# Varying a nanobody against a bacterial ABM domain-containing protein

Our target was a bacterial ABM domain-containing protein.

Target sequence: MTACFAVIFTSTRTEGDNGYAEAAERMDLLVREQPGFLGVESVRGADGVGITVSYWQSEAAILAWRQHPEHRLIQERGRLQWYSAFHTRVCKVEREYRFSL

Starting nanobody sequence: EVQLLESGGGEVQPGGSLRLSCAASGFTFSKYFMSWYRQAPGKQREWVSVIFDDGIATHAESVKGRFTISRDNAKNTLYLQMSSLRAEDTAVYYCVRLRDQDSEEYTAEDYYWGQGTLVTVKP

This is the structural model for those sequences.
Amino acid sequence: MTACFAVIFTSTRTEGDNGYAEAAERMDLLVREQPGFLGVESVRGADGVGITVSYWQSEAAILAWRQHPEHRLIQERGRLQWYSAFHTRVCKVEREYRFSL
Amino acid sequence: EVQLLESGGGEVQPGGSLRLSCAASGFTFSKYFMSWYRQAPGKQREWVSVIFDDGIATHAESVKGRFTISRDNAKNTLYLQMSSLRAEDTAVYYCVRLRDQDSEEYTAEDYYWGQGTLVTVKP
Repeated sequence: MTACFAVIFTSTRTEGDNGYAEAAERMDLLVREQPGFLGVESVRGADGVGITVSYWQSEAAILAWRQHPEHRLIQERGRLQWYSAFHTRVCKVEREYRFSL
Repeated sequence: EVQLLESGGGEVQPGGSLRLSCAASGFTFSKYFMSWYRQAPGKQREWVSVIFDDGIATHAESVKGRFTISRDNAKNTLYLQMSSLRAEDTAVYYCVRLRDQDSEEYTAEDYYWGQGTLVTVKP
């Protein structure tokens, strides 16, 4: 099993789009080009609470993405306009199990 | 003592231009992210633009293409060049010190606000 890290980003959106949808689409395209990116899952409820989990091969890959110039700009816009609160957890995936019908 | 002194506000016709200035003192200006906010009558304060310590900047969608934030670190001065002004741009504009480049943890309580300068776009 290849080592896997998860970044859990929980946030609460402010009112209005304010360019968020377009920026999120750009980040979704850009993150898929990043070395060490393994996947992403994202949901947002009607109350504005969202959870995004991204998966990475290494902590170095996570750091490189966090420091990416376009991503840094978007992170600051989030603090300034799009989110009323957020937090980030960096986790190592120790076990994984799947089921489907 | 931290001071942020805005100037350059006034009355302008629709489509006109203004340049706001903010003279900063009492802190190491070149290390801080700086921002402009505005507040229209009866509305909440709204973010307009931010500039990083190294000059990289972005703007709110409502002003993108019309407003340009800039800074002169040698003069400890923040600027906002406003063009193609509209009635909806009428507001008090605030110079805001956000965070220094090295801060990882901060909240909006850490912001320092100027007193504001009024911009009025005539109907």

Nothing here was measured in an experiment; structures and binding effects alike were computational predictions.

## The CDR3 loop

We began with R99W, in the binder's CDR3 (numbering runs sequentially along each chain), and it ranked far lower than the start. Arg99 had formed a salt bridge with the target's Glu76, while sitting close to another positive charge, the target's Arg79. With tryptophan, the nanobody could not be placed reliably, so we had no new contacts to read. A plausible inference was that a bulky, rigid ring could not replace a flexible polar link to Glu76.

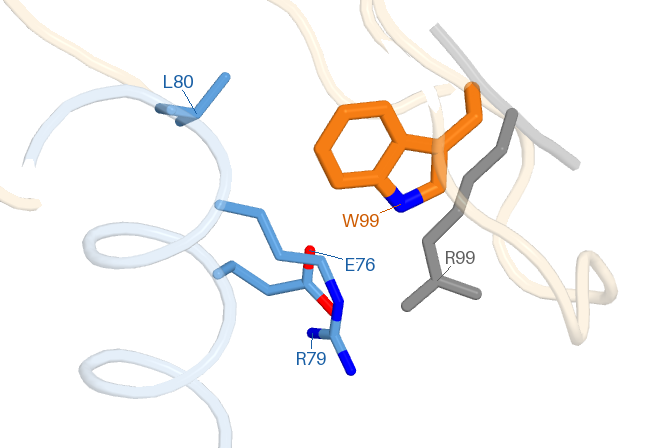
R99W is shown with the old side chain in gray, the new one in orange, and the target's Glu76, Arg79 and Leu80 in blue. Throughout, dashed lines are the polar contacts of just the one model drawn; a bond that most other predictions lack is treated as absent in the text.

Round two tried R99N at the same position. This too ranked far lower, and again no dependable binding arrangement emerged. Asparagine can donate hydrogen bonds, but it is much shorter than arginine and may have failed to reach the target's Glu76. Polarity alone was evidently not enough.

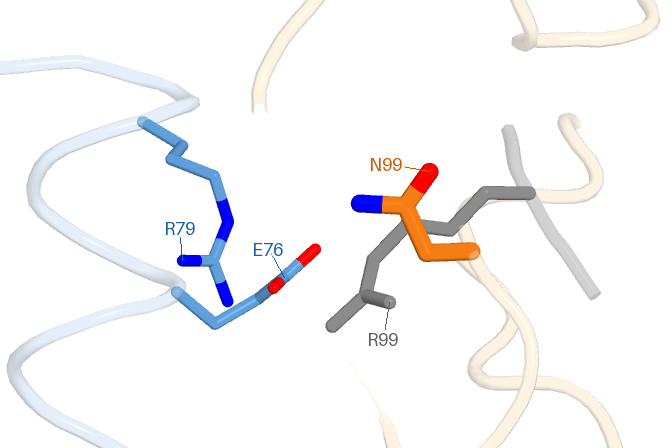
R99N is shown with the target's Glu76 and Arg79.

Next door, L98W ranked far lower as well, leaving the start as the running best. The binder's Leu98 had rested against the target's Leu80, as had its Tyr37, Trp47 and Val50. The variant's placement was uncertain, but with so many side chains already gathered around that leucine, there was probably no room for an indole ring.

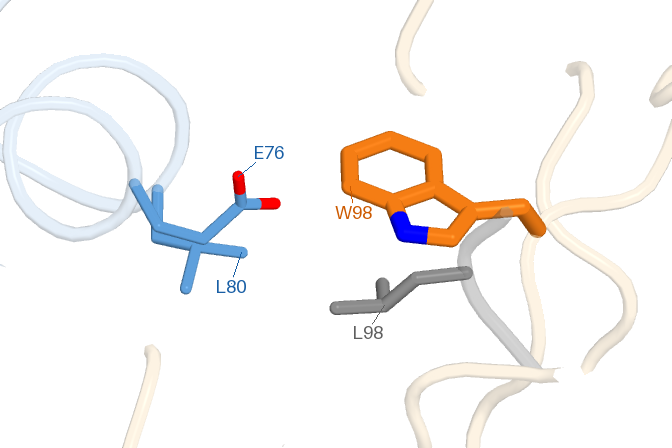
The L98W variant is laid onto the earlier design's pose, beside the target's Glu76 and Leu80.

Farther along CDR3, Y111R ranked higher and became the running best. Tyr111 had only grazed the target's Arg79 and Leu80, whereas the new arginine made a hydrogen bond to the backbone of Arg79. You might expect two arginines to repel each other, but the partner here was the main chain, whose carbonyl oxygen can accept a hydrogen bond whatever side chain it carries. Trading a marginal touch for a defined polar contact likely explained the gain.

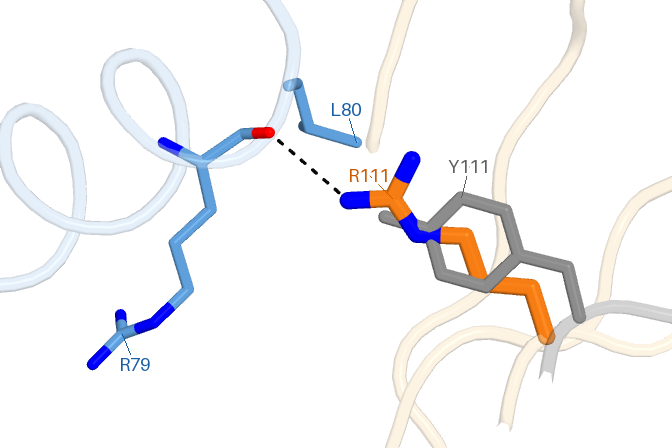
Y111R is shown with the target's Arg79 and Leu80.

With Arg111 carried forward, round five made Q101E, and the ranking hardly moved. Neither glutamine nor glutamate kept up any contact with the target from this CDR3 position. The added negative charge apparently had no partner, and the change was not retained.

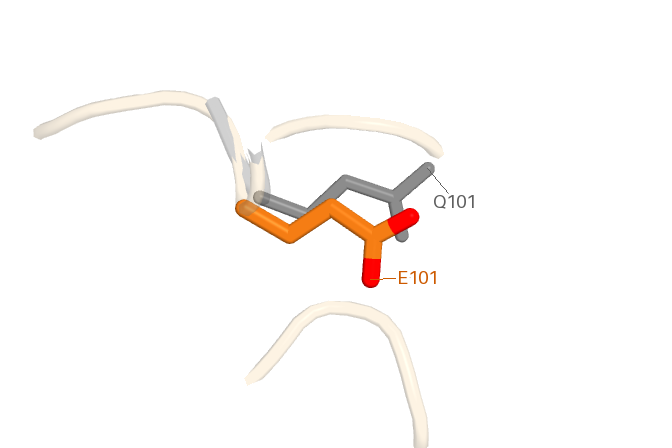
Q101E is shown with no target residue near enough to draw.

## The CDRs along the target's helical surface

In CDR1, F33Y ranked about level with the running best. Phe33 had lain against the target's Glu76; tyrosine preserved that contact and added a hydrogen bond to the target's Arg72. Why would an extra bond bring nothing? Polar groups give up water to pair with each other, and here the exchange may have roughly broken even. We stayed with phenylalanine.

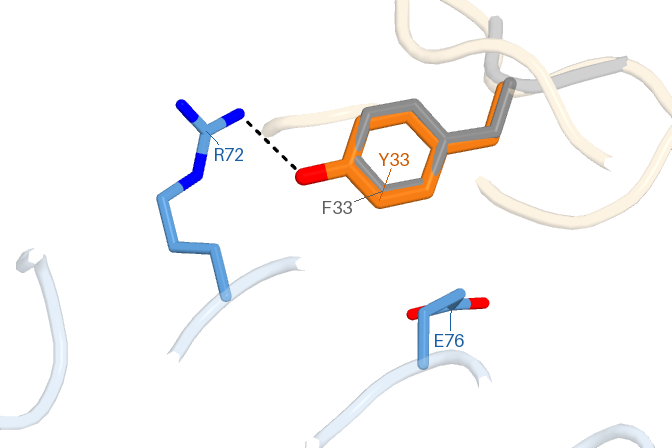
F33Y is shown with the target's Arg72 and Glu76.

Round seven moved to CDR2 with T58F, which ranked far lower. The small threonine had nestled against the target's Leu73 and Arg77, and with phenylalanine the prediction no longer settled on a trustworthy complex. We could only infer that a large ring with no polar group fitted poorly beside that arginine, even with a leucine nearby.

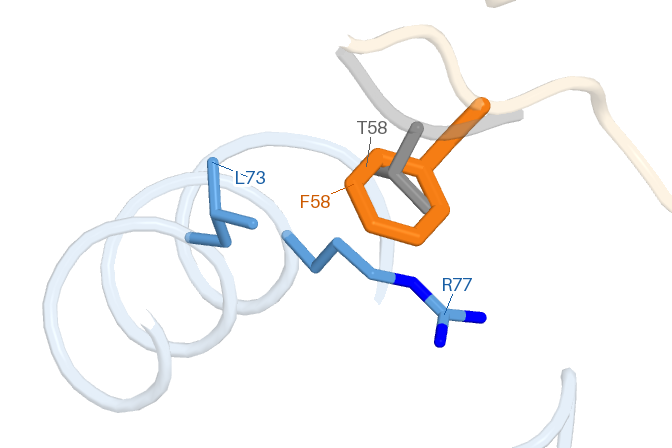
T58F is shown with the target's Leu73 and Arg77.

Back in CDR3, R99F ranked far lower than the running best. Phenylalanine had nothing to offer in place of the salt bridge to the target's Glu76, and the binder's position became unreliable. Taken with tryptophan and asparagine, this suggested that the site needed both reach and a polar tip.

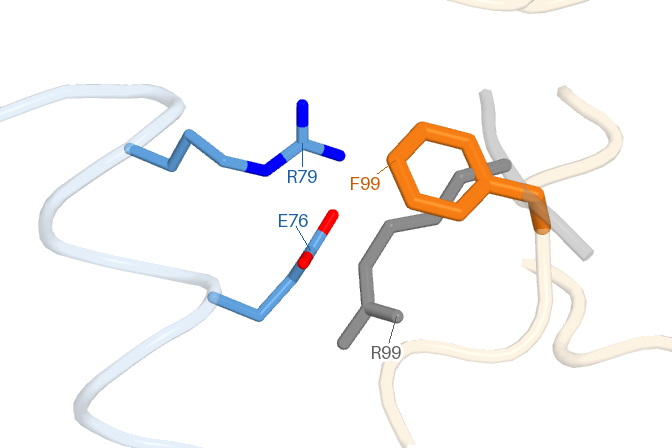
R99F is shown with the target's Glu76 and Arg79.

Then came F52L in CDR2, which ranked higher and joined Y111R in the running best. Leucine touched the same target residues as phenylalanine had: Arg72, Leu73 and Glu76. The differences lay around it. The binder's Asp53 gained a salt bridge to Arg72, its Ile56 met the target's Pro69, and its Arg99 leaned on the target's Arg79.

Meanwhile, in the framework, Trp47 lost contact with the target's Arg77, and Glu61 drew away from the target's Gly19 and similarly charged Glu22. Perhaps the smaller side chain let CDR2 settle more closely, though no single contact could be given the credit.

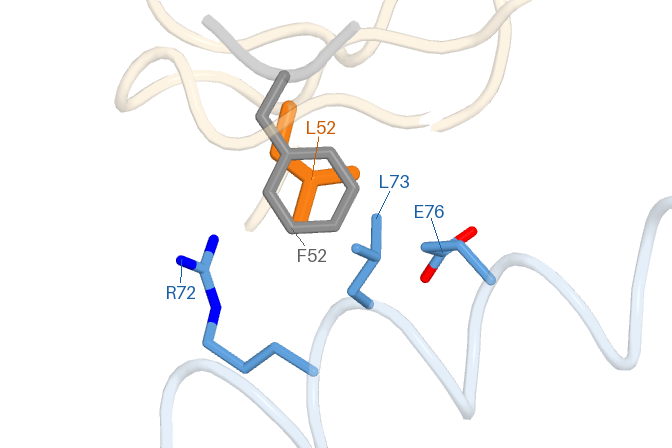
F52L is shown with the target's Arg72, Leu73 and Glu76.

Round ten, S103D in CDR3, left the ranking essentially unchanged. Serine had made no lasting contact with the target, and neither did aspartate. As at position 101, a negative charge away from the contact surface seemed to matter little, so Ser103 remained.

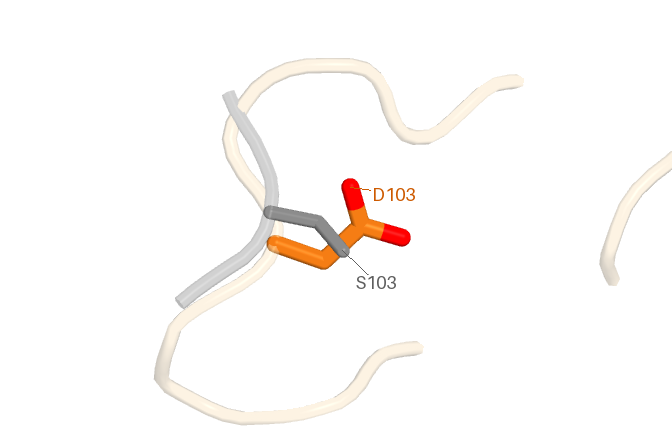
S103D is shown with no target residue close enough to include.

## CDR2 and the patch around the target's Leu73

The next change was I56M, and it ranked far higher. Ile56 had touched the target's Pro69 and Leu73; methionine kept both and extended to the target's Glu70. Elsewhere, the binder's Trp47 regained the target's Arg77, and its Glu61 picked up contact with Gly19 and a salt bridge to Arg77, while its Arg99 stopped leaning on Arg79.

Methionine is longer and more flexible than isoleucine, so it could plausibly lie along more of the helical surface while allowing the framework to engage too. The running best now carried Y111R/F52L/I56M.

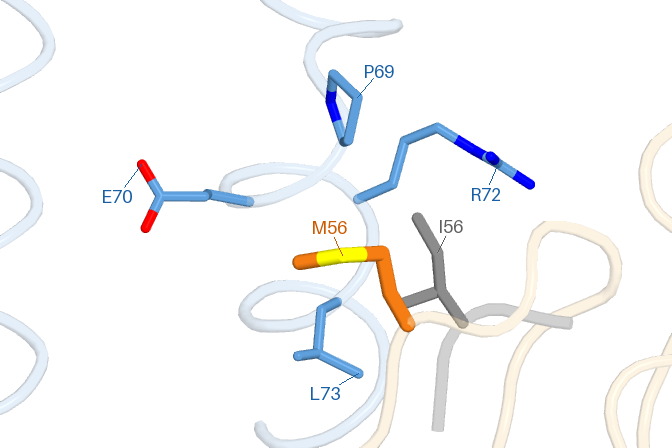
I56M is shown with the target's Pro69, Glu70, Arg72 and Leu73.

Round twelve returned to position 52 with L52I, which ranked lower. Where leucine had spanned the target's Arg72, Leu73 and Glu76, isoleucine reached only Leu73. The binder's Asp54 also lost a salt bridge to Arg72, although its Leu98 gained contact with Glu76. These two side chains are isomers, so shape was the likely issue: isoleucine branches nearer the backbone and puts less bulk at its tip.

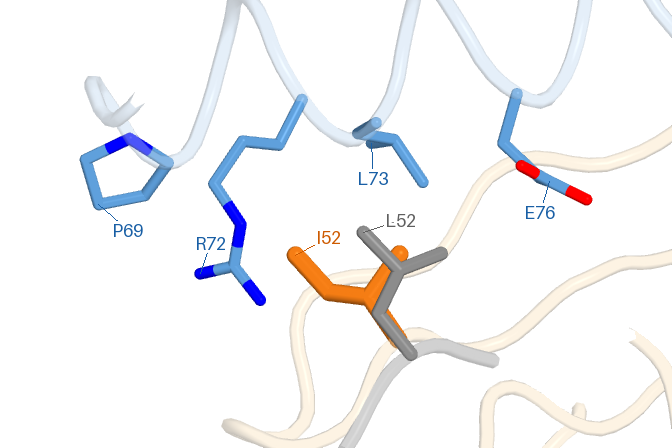
L52I is shown with the target's Pro69, Arg72, Leu73 and Glu76.

What about restoring the original residue with L52F? That ranked far lower, and Leu52 stayed. The ring still touched the target's Arg72, Leu73 and Glu76, but other binder residues paid for it. Asp53 lost its salt bridge to Arg72, Met56 no longer reached Glu70, and Arg99 lost its close packing against Glu76. Having seen this swap in both directions, we could reasonably infer that the larger ring kept its neighbors from seating well.

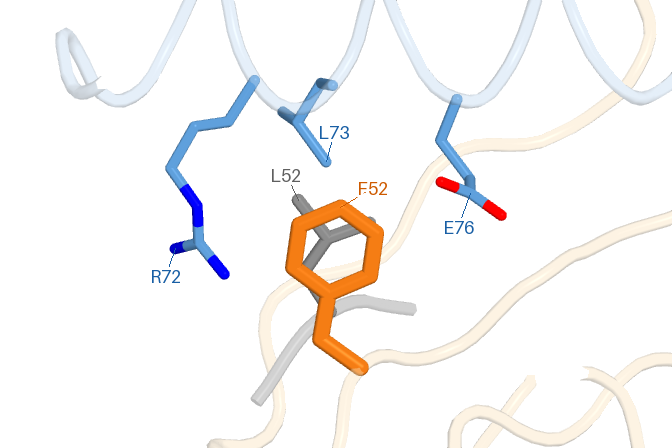
L52F is shown with the target's Arg72, Leu73 and Glu76.

## Around the target's Glu76, Arg77, Arg79 and Leu80

In round fourteen, R99Q in CDR3 ranked about the same as the running best. Glutamine replaced arginine's packing and salt bridge at the target's Glu76 with a hydrogen bond, and removed the positive charge beside the target's Arg79. The binder's Leu98 gained contact with Glu76, while its Glu104 lost a salt bridge to the target's Arg66.

So a charge at position 99 was not essential in this design. Glutamine is one methylene longer than asparagine, which fitted the idea that polar reach mattered, although the two were tried in different backgrounds. Arg99 was kept.

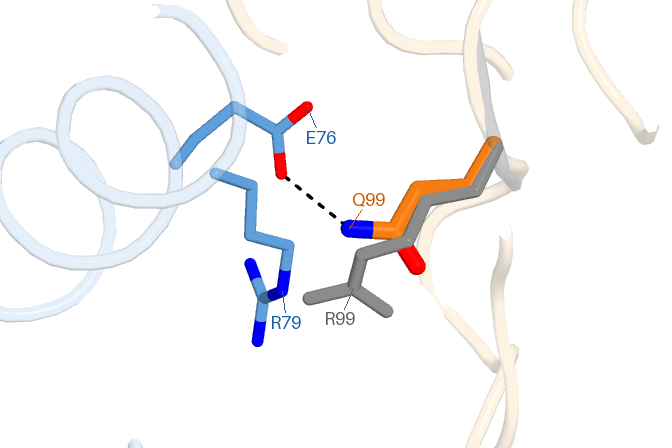
R99Q is shown with the target's Glu76 and Arg79.

T58N, in CDR2, also ranked roughly level. Like threonine, asparagine sat against the target's Leu73 and Arg77, and it added a hydrogen bond to Arg77. As with F33Y, a new bond in the model brought no clear advantage, and the running best stood.

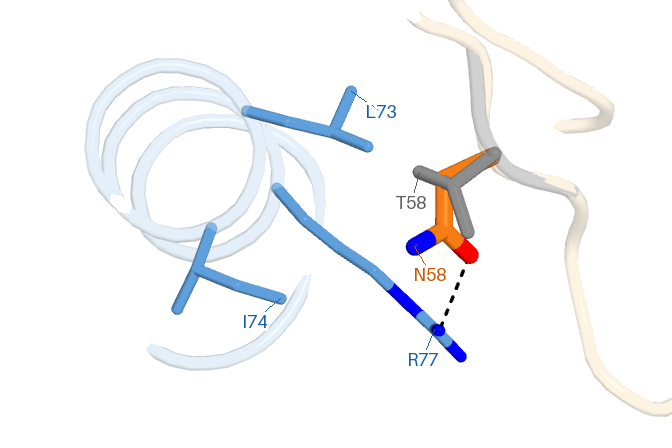
T58N is shown with the target's Leu73, Ile74 and Arg77.

With T58H, the ranking again held about steady. Histidine kept the contacts with the target's Leu73 and Arg77 and hydrogen-bonded to the latter, and the binder's Arg99 came against the target's Arg79. However, framework Trp47 lost Arg77, and framework Glu61 lost both its touch on Gly19 and its salt bridge to Arg77. Gains and losses may have cancelled. A polar ring was thus tolerated where phenylalanine had not been, but Thr58 stayed.

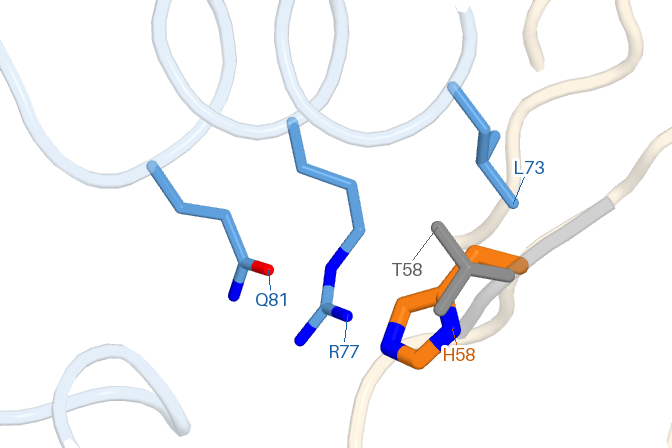
T58H is shown with the target's Leu73, Arg77 and Gln81.

Round seventeen removed a hydroxyl from CDR3 with Y106F, and the variant ranked about on a par with the running best. In the starting design, Tyr106 had hydrogen-bonded to the target's Glu76, but by now it merely brushed the target's Arg79. Phenylalanine made no persistent contact, so there was probably little to lose locally. The binder's Arg111 also lost its backbone hydrogen bond to Arg79, and the contacts did not explain why that carried no clear cost. The change was not adopted.

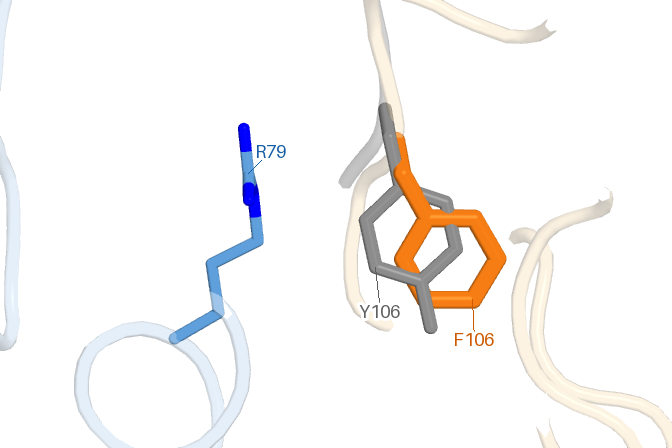
Y106F is shown with the target's Arg79.

S35W, in CDR1, ranked far lower. Ser35 had just skimmed the target's Leu80, and the tryptophan variant yielded no credible docking arrangement. A light contact need not mean there is space to fill. As with L98W, a large ring probably overcrowded the binder residues surrounding Leu80.

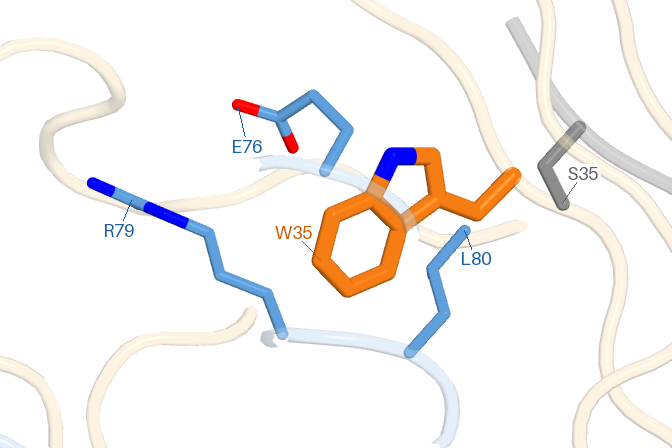
S35W is shown with the target's Glu76, Arg79 and Leu80.

Round nineteen made T58R in CDR2; it ranked lower and was set aside. Arginine still lay against the target's Leu73 and Arg77, as threonine had, but brought a positive charge close to Arg77. The surrounding shifts matched those with histidine: the binder's Trp47 and Glu61 let go of Arg77, Glu61 also left Gly19, and its Arg99 met Arg79. This time a like charge stood in place of a compensating hydrogen bond, which likely tipped the balance.

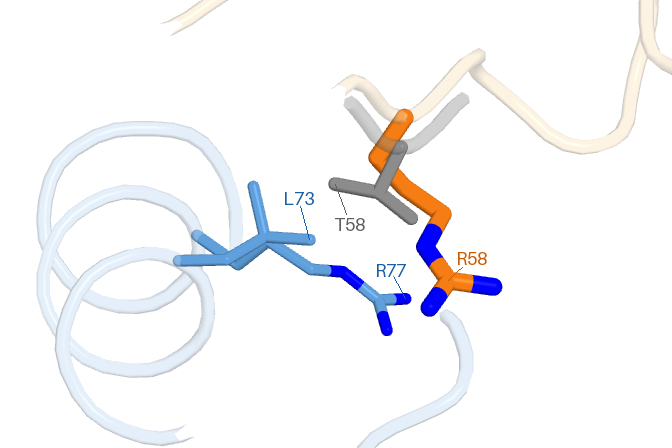
T58R is shown with the target's Leu73 and Arg77.

## The interface as a whole

The best design overall carried F52L/I56M/Y111R. It ranked far higher than the start, and its interface was predicted with confidence.

Final nanobody sequence: EVQLLESGGGEVQPGGSLRLSCAASGFTFSKYFMSWYRQAPGKQREWVSVILDDGMATHAESVKGRFTISRDNAKNTLYLQMSSLRAEDTAVYYCVRLRDQDSEEYTAEDRYWGQGTLVTVKP

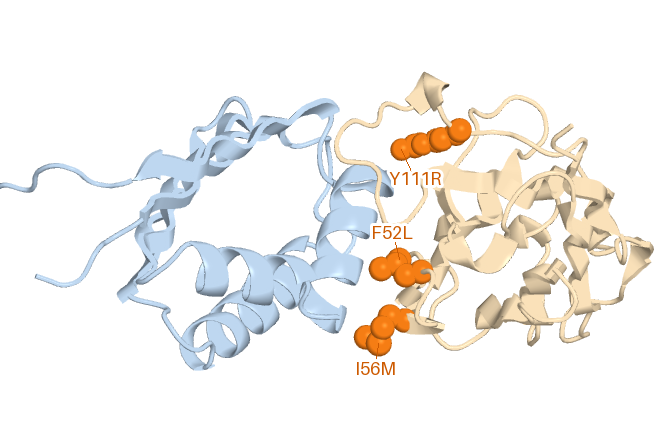
The whole final complex is shown with the target in pale blue, the binder in pale orange, and the F52L/I56M/Y111R side chains as orange spheres.

So what did this target want from a binder? The predictions favored a snug hydrophobic fit around two of its helical residues, Leu73 and Leu80. The binder's Tyr37, Trp47, Val50 and Leu98 surrounded Leu80, with a small Ser35 alongside. At Leu73, the preferred binder residues were leucine at 52 and a long, flexible methionine at 56, with threonine or another modestly sized polar residue at 58.

Around that core, the predictions favored polar side chains with enough reach. Arginine or glutamine at binder position 99 served the target's Glu76, against which the binder's Phe33 also rested, and arginine at 111 reached the backbone of the target's Arg79. In the final model, acidic binder residues met the target's arginines: Asp53 and Asp54 with Arg72, Glu61 with Arg77, and Glu104 with Arg66, though none of these was itself varied.

The things to avoid, for predicted binding, were tryptophan at binder positions 35 or 98, an aromatic or short side chain at 99, phenylalanine or isoleucine at 52, and a nonpolar ring or positive charge at 58. Extra hydrogen bonds at 33 and 58, like extra negative charge at 101 and 103, made little difference. Above all, the predictions favored side chains that fitted their own site while leaving their neighbors free to reach the target.